The target is the uncharacterized protein MJ0123 from Methanocaldococcus jannaschii.

Target sequence: MKINENKKDIKDIVNEILISLNINESINIEIKPMKQKIASFSFKTKTLRLNKYVVENFDEELLHYIILHELIHFKIKSINHGIKFENELRNYFSKNECDEIELKIIQKLI

Starting nanobody, numbered sequentially along its chain: DVQLVESGGGLVQAGGSLRLSCAASGFTISNYVMYWGRQAPGKGREWVSGILPGSGLTAYASSVKGRFTISRDNAKNTLYLQMNNLKPEDTALYYCARANSLFELPDGFDYWGQGTQVTVSS

Predicted complex (target, then binder):
Amino acid sequence: MKINENKKDIKDIVNEILISLNINESINIEIKPMKQKIASFSFKTKTLRLNKYVVENFDEELLHYIILHELIHFKIKSINHGIKFENELRNYFSKNECDEIELKIIQKLI
Amino acid sequence: DVQLVESGGGLVQAGGSLRLSCAASGFTISNYVMYWGRQAPGKGREWVSGILPGSGLTAYASSVKGRFTISRDNAKNTLYLQMNNLKPEDTALYYCARANSLFELPDGFDYWGQGTQVTVSS
């Protein structure tokens, strides 16, 4: 039996982030094996897709960052990482904090 | 448009060193997560090292940590891999790759080079 006792349910994490971003729309959540990405968001179907391995093996800090990153795209209705995206992300993390979390993500993917 | 061209491979004795280069064109290398990967004969591809955009923070596979160093030269738009204390198990085709985002896995990359062969003799 695989137990991750310190981890919140993924739906709770998603809901907390939706509230924090003031997103009133409902979204679909899919957790599945994925070969090409750790996460994605489909604007057409309003679906947050999360890599099953990542959900099962990354800690809450990394999952929160990944989910926030995808849901900011939904909030601003853009895939671009321009000033709108950065402004939203900065409400949650400094640039240095983003760098540290992103390094942890890359290190776990290697 | 987007091109990655690796060079610097060759035959080297165990304990030796090589420096690999990856010349990039069609994009600015410091704006993307960049990786070195390798594929040994009869084995799958594996990531060796990565470097973050902007900050330049670096990550390494445990098998190469302390021996390999990833770096970039933004003026030359070129990625490097300094490989020290080479071992026969480092024998592989080495390639660089660009991630379109932090969240892409290696199998999803659309931009990678043809590779440069490194052969380490005992």
């Amino acid at each position: 039996m695989k137990i991750n006792e310190n981890k919140k349910d993924i739906k709770d994490i998603v809901n907390e982030i939706l509230i924090s971003l003031n997103i009133n729309e409902s979204i679909n959540i899919e957790i599945k094996p994925m070969k090409q990405k750790i996460a994605s968001f489909s604007f057409k179907t309003k679906t947050l897709r999360l890599n099953k391995y990542v959900v099962e093996n990354f800690d809450e800090e990394l999952l929160h960052y990944i989910i926030l990153h995808e849901l900011i795209h939904f909030k601003i209705k853009s895939i671009n990482h321009g000033i709108k995206f950065e402004n939203e992300l900065r409400n949650y993390f400094s640039k240095n904090e983003c760098d540290e979390i992103e390094l942890k993500i890359i290190q776990k993917l290697i | 448009d987007v091109q990655l061209v690796e060079s610097g491979g060759g035959l080297v004795q165990a304990g030796g060193s090589l420096r690999l280069s990856c010349a990039a064109s069609g994009f600015t290398i410091s704006n993307y997560v960049m990786y070195w990967g390798r594929q040994a004969p009869g084995k799958g591809r594996e990531w060796v090292s990565g470097i973050l955009p902007g900050s330049g923070l670096t990550a390494y596979a445990s098998s190469v940590k302390g021996r390999f160093t990833i770096s970039r030269d933004n003026a030359k738009n070129t990625l490097y891999l300094q490989m020290n204390n080479l071992k026969p198990e480092d024998t592989a085709l080495y390639y660089c790759a660009r991630a379109n985002s932090l969240f892409e896995l290696p199998d999803g990359f659309d931009y990678w080079g043809q590779g440069t062969q490194v052969t380490v003799s005992s």

All structures and outcomes described here were computed from predicted models of the interface, not measured.

The first mutant carried Ala59→Trp/Gly108→Gln. In the starting nanobody, which served as the baseline, Ala59 of CDR2 rested against target Gln107, and Gly108 of CDR3 grazed target Lys35 and Gln36. Computed binding went down sharply, and the edits were dropped. The nanobody could no longer be placed reliably on the target. Tryptophan may have been too large to fit beside the target helix, although losing a flexible glycine could also have distorted CDR3.

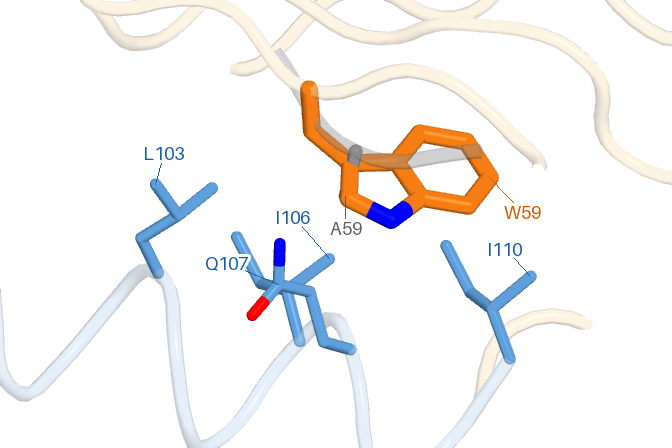
Ala59→Trp beside target Leu103, Ile106, Gln107 and Ile110, with the old side chain in gray, the new one in orange and target residues in blue. Throughout, dashed lines are the polar contacts of just the one model drawn; the discussion ignores those that don't recur across predictions.

The next mutant combined Ala99→Gly/Leu102→Val/Leu105→Gln in CDR3. Ala99 had no stable contact, Leu102 touched target Glu102 and Ile106, and Leu105 lay along the target loop from Lys35 to Ile38, also reaching Leu109. The calculation was essentially indifferent, so the baseline stayed. Val102 added target Ile105, while Gln105 kept a backbone hydrogen bond to target Gln36 but lost leucine's packing. Gains and losses may have canceled.

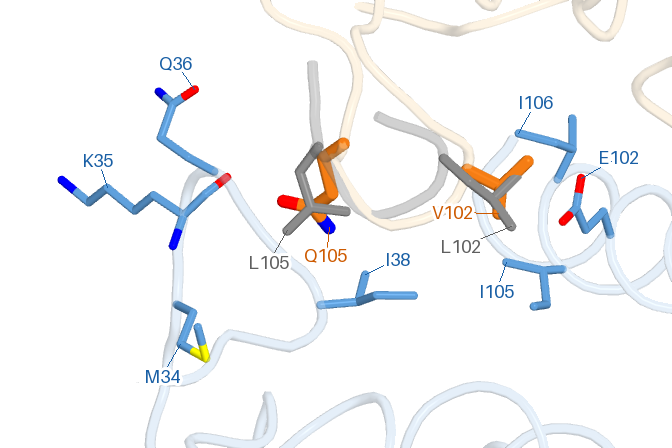
Leu105→Gln/Leu102→Val with target residues including Gln36, Ile38, Ile105 and Ile106.

Leu57→Glu/Phe103→Gly/Leu105→Phe altered both CDR2 and CDR3. Leu57 had contacted target Asp99 and Leu103, and Leu105 the target loop. Phe103 had nestled against target Ile38, Ile66 and His69, its backbone hydrogen-bonded to that of Ile38. The mutant was strongly disfavored by the calculation, and no dependable complex emerged. Removing the ring at 103 plausibly emptied a hydrophobic site, but charge repulsion from target Asp99 or crowding at binder position 105 could have contributed.

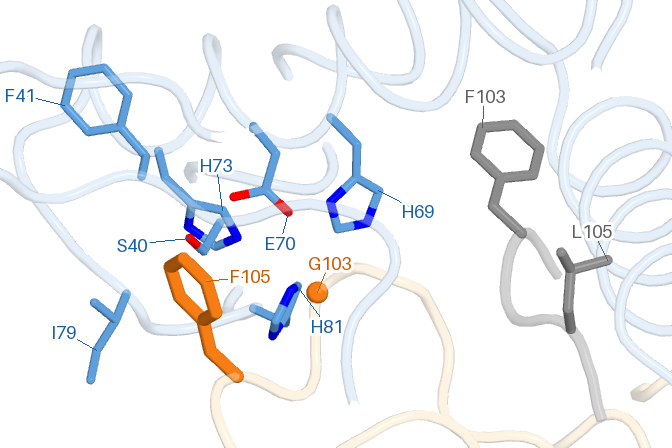
Leu105→Phe/Phe103→Gly, with the old binder overlaid on the new pose, near target Phe41, His69, Glu70 and His73.

Leu102→Val/Leu105→Val shortened the leucines facing target Glu102 and Ile106 and the target loop, respectively. Computed binding went up, and this mutant became the baseline. Val102 again picked up target Ile105, while Val105 retained the backbone bond and packed against target Gln36, Lys37 and Ile38. Binder Pro106 now reached target Leu109, and binder Leu52 and Ala59 gained target Asp99 and Ile106, respectively. Comparison with the Gln105 mutant suggested that a nonpolar residue at 105 let a benefit from Val102 show, though neither edit was tested alone.

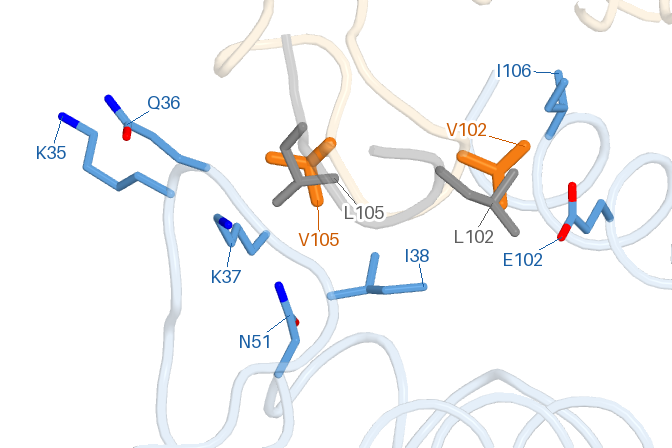
Leu105→Val/Leu102→Val with target Lys35 to Ile38, Asn51, Glu102 and Ile106.

Asn100→Pro changed a CDR3 residue that had no lasting contact with the target. Computed binding held roughly level, and the edit was not kept. Proline made no stable contact either. Binder Glu104 formed a salt bridge with target Lys37 while binder Pro106 left target Leu109, perhaps an even exchange.

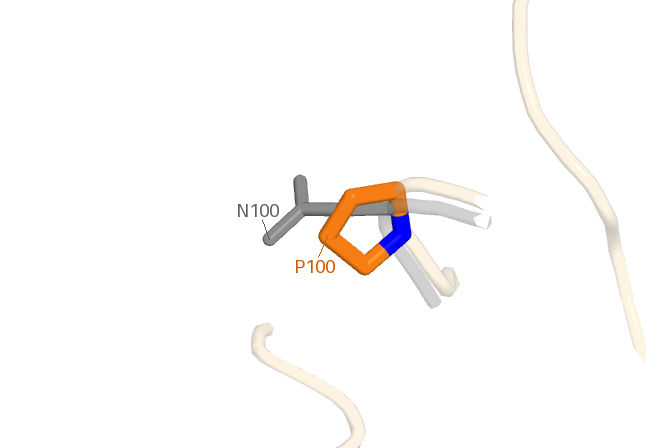
Asn100→Pro, with no target residue near enough to draw.

In CDR1, Ile29→Leu replaced another residue lacking a regular target partner. The modelled interface was about as good as before, and Ile29 stayed. No contacts shifted, as might be expected of a conservative swap away from the binding surface.

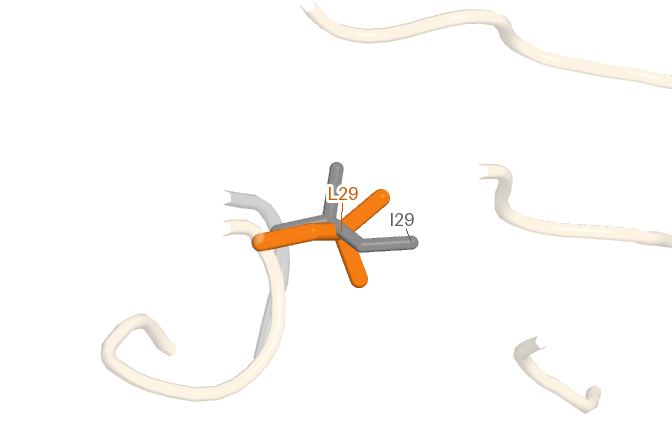
Ile29→Leu, with the target out of drawing range.

Leu52→Phe enlarged a CDR2 side chain that sat against target Asp99, Glu102, Leu103 and Ile106. The modelled interface deteriorated severely, and leucine was retained. With no trustworthy placement, new contacts could not be read, but this edit alone was responsible. Leucine spanned successive turns of the target helix, and a larger, rigid ring probably could not fit the same space.

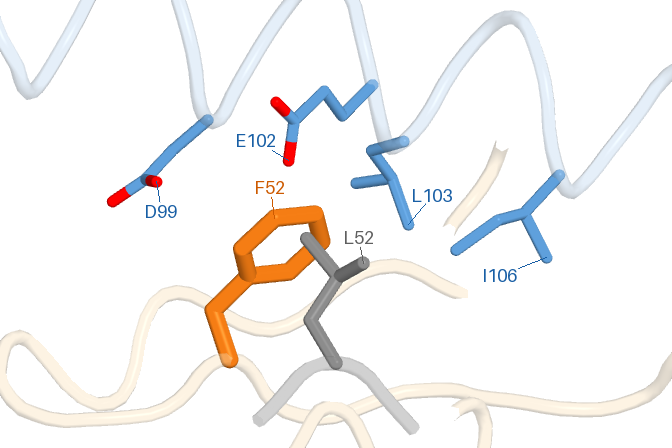
Leu52→Phe among target Asp99, Glu102, Leu103 and Ile106.

Pro106→Phe exchanged the CDR3 proline that touched target Leu109. The calculation slightly favored the mutant, making it the baseline. The new ring only brushed target Lys35. However, binder Val105 now reached target Leu109, and binder Asp107 packed against target Lys35 and formed a backbone hydrogen bond with it. The small gain may have owed more to releasing proline's backbone constraint than to adding an aromatic group.

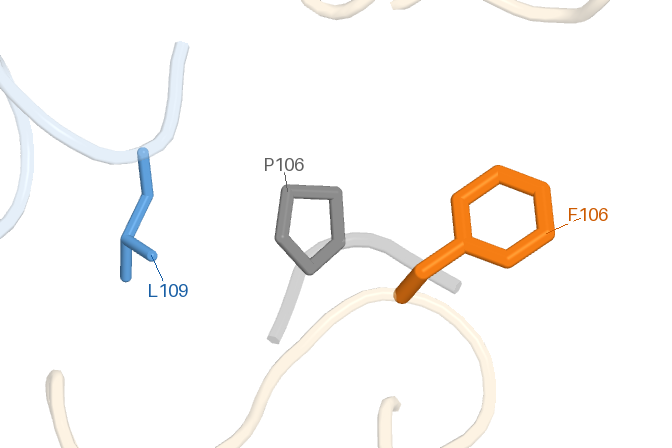
Pro106→Phe beside target Leu109.

Val33→Glu/Asp107→Gln followed. Val33 of CDR1 had lightly touched target Ile106, and Asp107 had engaged target Lys35. Computed binding fell steeply, and the mutant was set aside. Glu33 lay close to the like charge of target Glu102, while Gln107 merely skimmed target Gln36. The backbone bonds from binder Phe103 and Val105 to the target loop also disappeared. Repulsion may have displaced the nanobody, though the edit at 107 could equally have loosened CDR3.

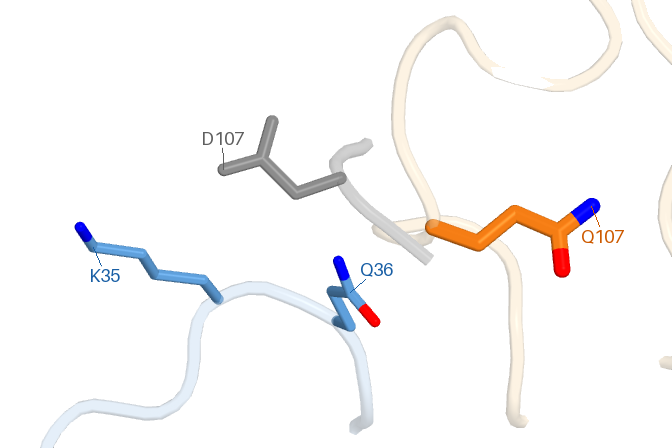
Asp107→Gln near target Lys35 and Gln36.

In Tyr35→Val/Val105→Glu, the CDR1 tyrosine had covered target Ile106 and Ile110, and the valine had met target Lys37, Ile38 and Leu109. The calculation heavily disfavored the pair and gave no reliable binding arrangement. Valine at 35 was probably too short to cover the isoleucines, and glutamate at 105 would have brought a charge to partly hydrophobic surroundings. Either could account for the loss.

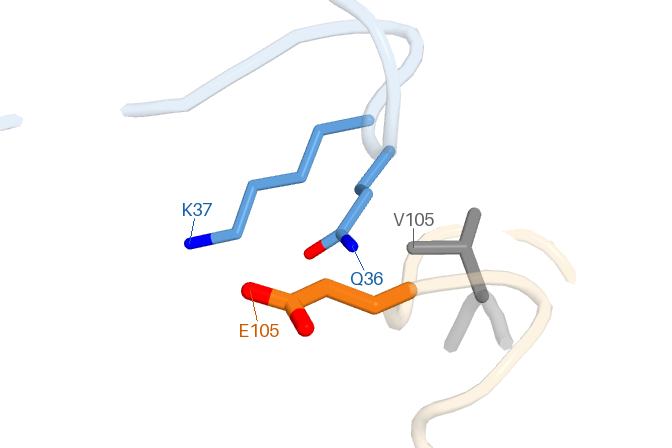
Val105→Glu near target Gln36 and Lys37, with the old binder superimposed on the new pose.

Pro53→Ser/Ala99→Gly/Val105→Leu changed two residues without persistent contacts, along with the valine on the target loop. Computed binding went down slightly, leaving the baseline in place. Leu105 spread across target Lys35 to Ile38 and Leu109, but binder Asp107 lost its backbone bond to target Lys35, and binder Leu52 lost target Asp99. Serine and glycine may have made their loops more flexible, offsetting the broader packing.

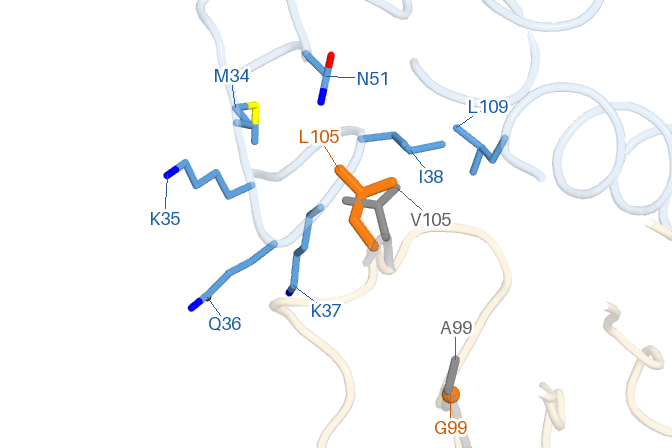
Val105→Leu/Ala99→Gly with target Met34 to Ile38, Asn51 and Leu109.

Val105→Leu/Phe106→Gln/Phe109→Leu put the same leucine in different company. Phe106 had only grazed target Lys35, and Phe109 had no consistent contact. The modelled interface improved, and the mutant became the baseline. Leu105 regained its broad footprint, while Gln106 and binder Leu109 made no stable contacts. The same Asp107 bond and Leu52 contact were lost as in the preceding mutant, so contacts did not explain the opposite outcomes. The accompanying edits may have acted through loop shape.

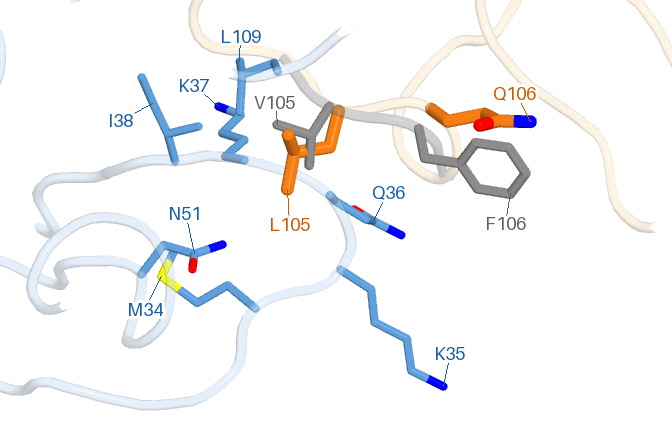
Val105→Leu/Phe106→Gln with target Met34 to Ile38, Asn51 and Leu109.

Leu57→Tyr/Ala59→Trp/Leu105→Tyr introduced three aromatic residues. Leu57 had touched target Asp99 and Leu103, Ala59 target Ile106 and Gln107, and Leu105 the target loop. Computed binding dropped far below the baseline, and the nanobody's position became uncertain. Excess bulk was a plausible cause, consistent with the earlier mutants containing Trp59 or Phe105, but none of these edits was isolated.

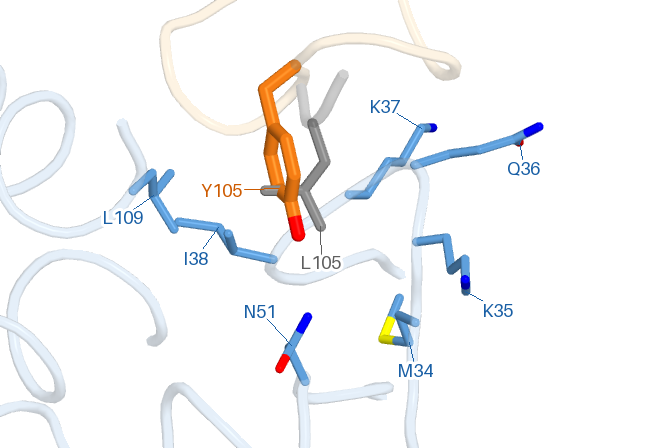
Leu105→Tyr beside target Met34 to Ile38, Asn51 and Leu109.

Asn31→Ser shortened a CDR1 residue with no settled target contact. The calculation showed no real preference, and Asn31 remained. Serine likewise stayed out of the interface. Binder Phe103 lost a contact with target Glu70, apparently at little cost.

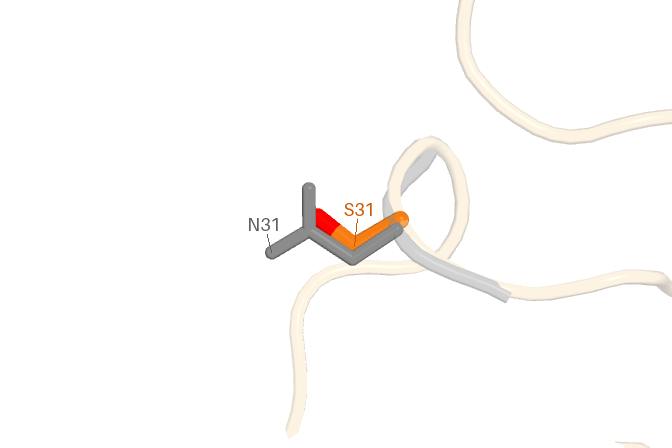
Asn31→Ser, with no target residue close enough to show.

Val33→Leu/Leu52→Phe/Leu57→Arg altered the surface facing the target helix. Val33 had skirted target Ile106, Leu52 had met target Glu102, Leu103 and Ile106, and Leu57 had met target Asp99 and Leu103. The modelled interface deteriorated greatly, leaving no credible placement. Phe52 had done similar damage alone and may have sufficed here. Any attraction between Arg57 and target Asp99 did not rescue the mutant.

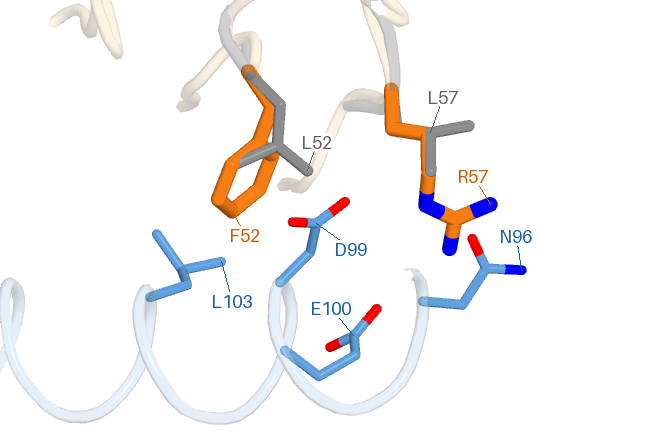
Leu57→Arg/Leu52→Phe, with the old binder overlaid on the new pose, near target Asn96, Asp99, Glu100 and Leu103.

Val102→Leu/Phe103→Gly/Leu105→Pro returned to CDR3. Val102 had contacted target Glu102, Ile105 and Ile106, while Phe103 and Leu105 had supplied packing and backbone bonds to target Ile38 and Gln36, respectively. The calculation strongly disfavored the mutant, and its contacts could not be assigned with confidence. Glycine removed the aromatic ring, and proline, which lacks an amide hydrogen and restricts the backbone, probably interfered with pairing along the target loop.

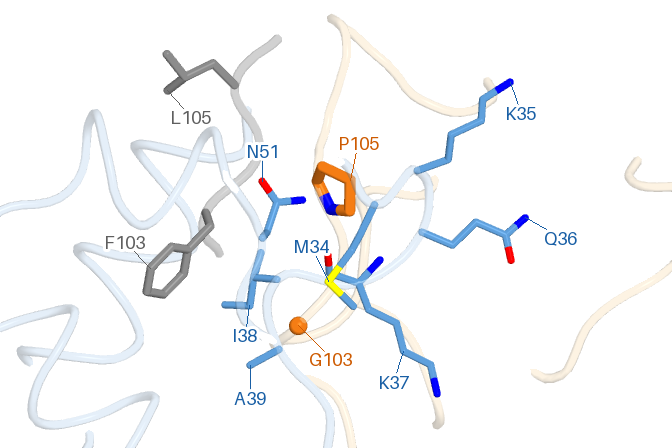
Leu105→Pro/Phe103→Gly near target Met34 to Ala39 and Asn51, with the old binder superimposed on the new pose.

Ala59→Gln lengthened the CDR2 residue lying against target Ile106 and Gln107. Computed binding scarcely moved, so alanine was kept. Gln59 reached target Leu103 and hydrogen-bonded to target Gln107, and binder Ser55 bonded to target Asp99. Meanwhile, binder Tyr35 lost target Ile106 and Ile110. New polar contacts seemed to have been bought with hydrophobic packing, although the position evidently had room for a longer, flexible side chain.

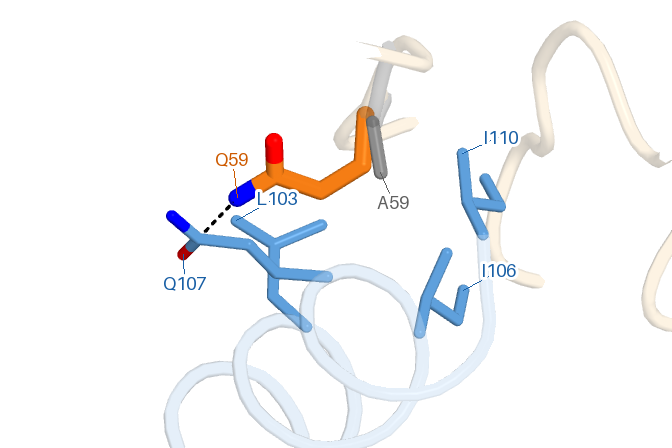
Ala59→Gln among target Leu103, Ile106, Gln107 and Ile110.

Gly50→Tyr/Leu105→Trp/Asp107→His replaced a CDR2 glycine that just reached target Ile110, the leucine on the target loop, and the aspartate against target Lys35. Computed binding went down drastically, and the baseline stood. No well-defined complex was predicted. Large rings at 50 and 105 may have held the surfaces apart, but their effects could not be separated from that of His107.

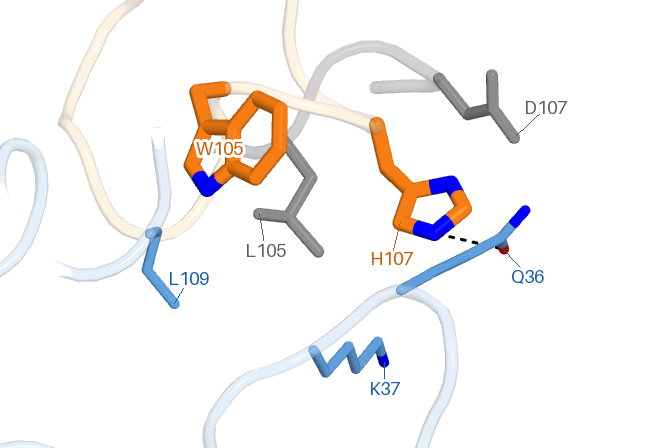
Leu105→Trp/Asp107→His near target Gln36, Lys37 and Leu109, with the old binder overlaid on the new pose.

The best design overall was therefore the baseline established by Val105→Leu/Phe106→Gln/Phe109→Leu. Its net differences from the start were Leu102→Val/Pro106→Gln/Phe109→Leu, all in CDR3. The calculation favored it by a wide margin over the starting nanobody and predicted its interface with confidence.

Final sequence: DVQLVESGGGLVQAGGSLRLSCAASGFTISNYVMYWGRQAPGKGREWVSGILPGSGLTAYASSVKGRFTISRDNAKNTLYLQMNNLKPEDTALYYCARANSVFELQDGLDYWGQGTQVTVSS

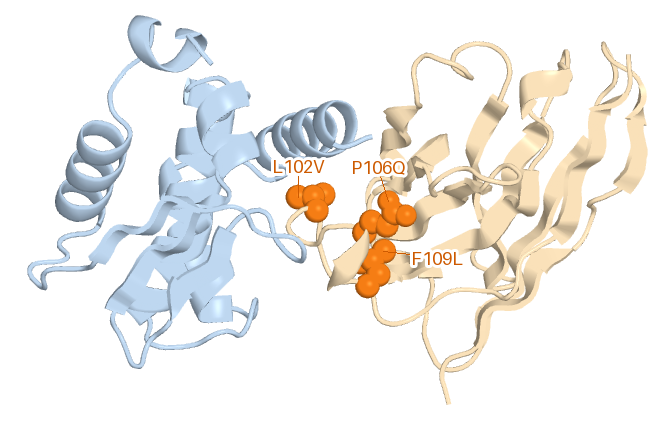
The final complex, with the target in pale blue, the binder in pale orange and side chains that differ from the start as orange spheres.

Taken together, the predictions favored a binder that gripped both the target helix around Ile106 and the target loop from Lys35 to Ile38. Along the helix and its end, binder Tyr35 covered target Ile106 and Ile110, framework Trp47 also met Ile110, and the backbone of binder Tyr60 bonded to target Gln107. Aliphatic binder residues of modest size completed this surface: leucines at 52 and 57, valine at 102, and alanine at 59, where glutamine was also tolerated.

At the target loop, the predictions favored backbone pairing through binder positions 103 and 105. Phenylalanine at 103 reached target Ile38, Tyr65, Ile66, His69 and Glu70, leucine or valine suited 105, and binder Asp107 rested against target Lys35. Binder positions 106 and 109 needed no direct contact and may have mattered through the shape of CDR3.

The clearest edit to avoid was Leu52→Phe. On the weaker evidence of combined edits, the predictions also argued against glycine at binder position 103, a shortened side chain at 35, aromatic bulk at 50, 57, 59 or 105, glutamate or proline at 105, and acidic residues facing target Asp99 or Glu102.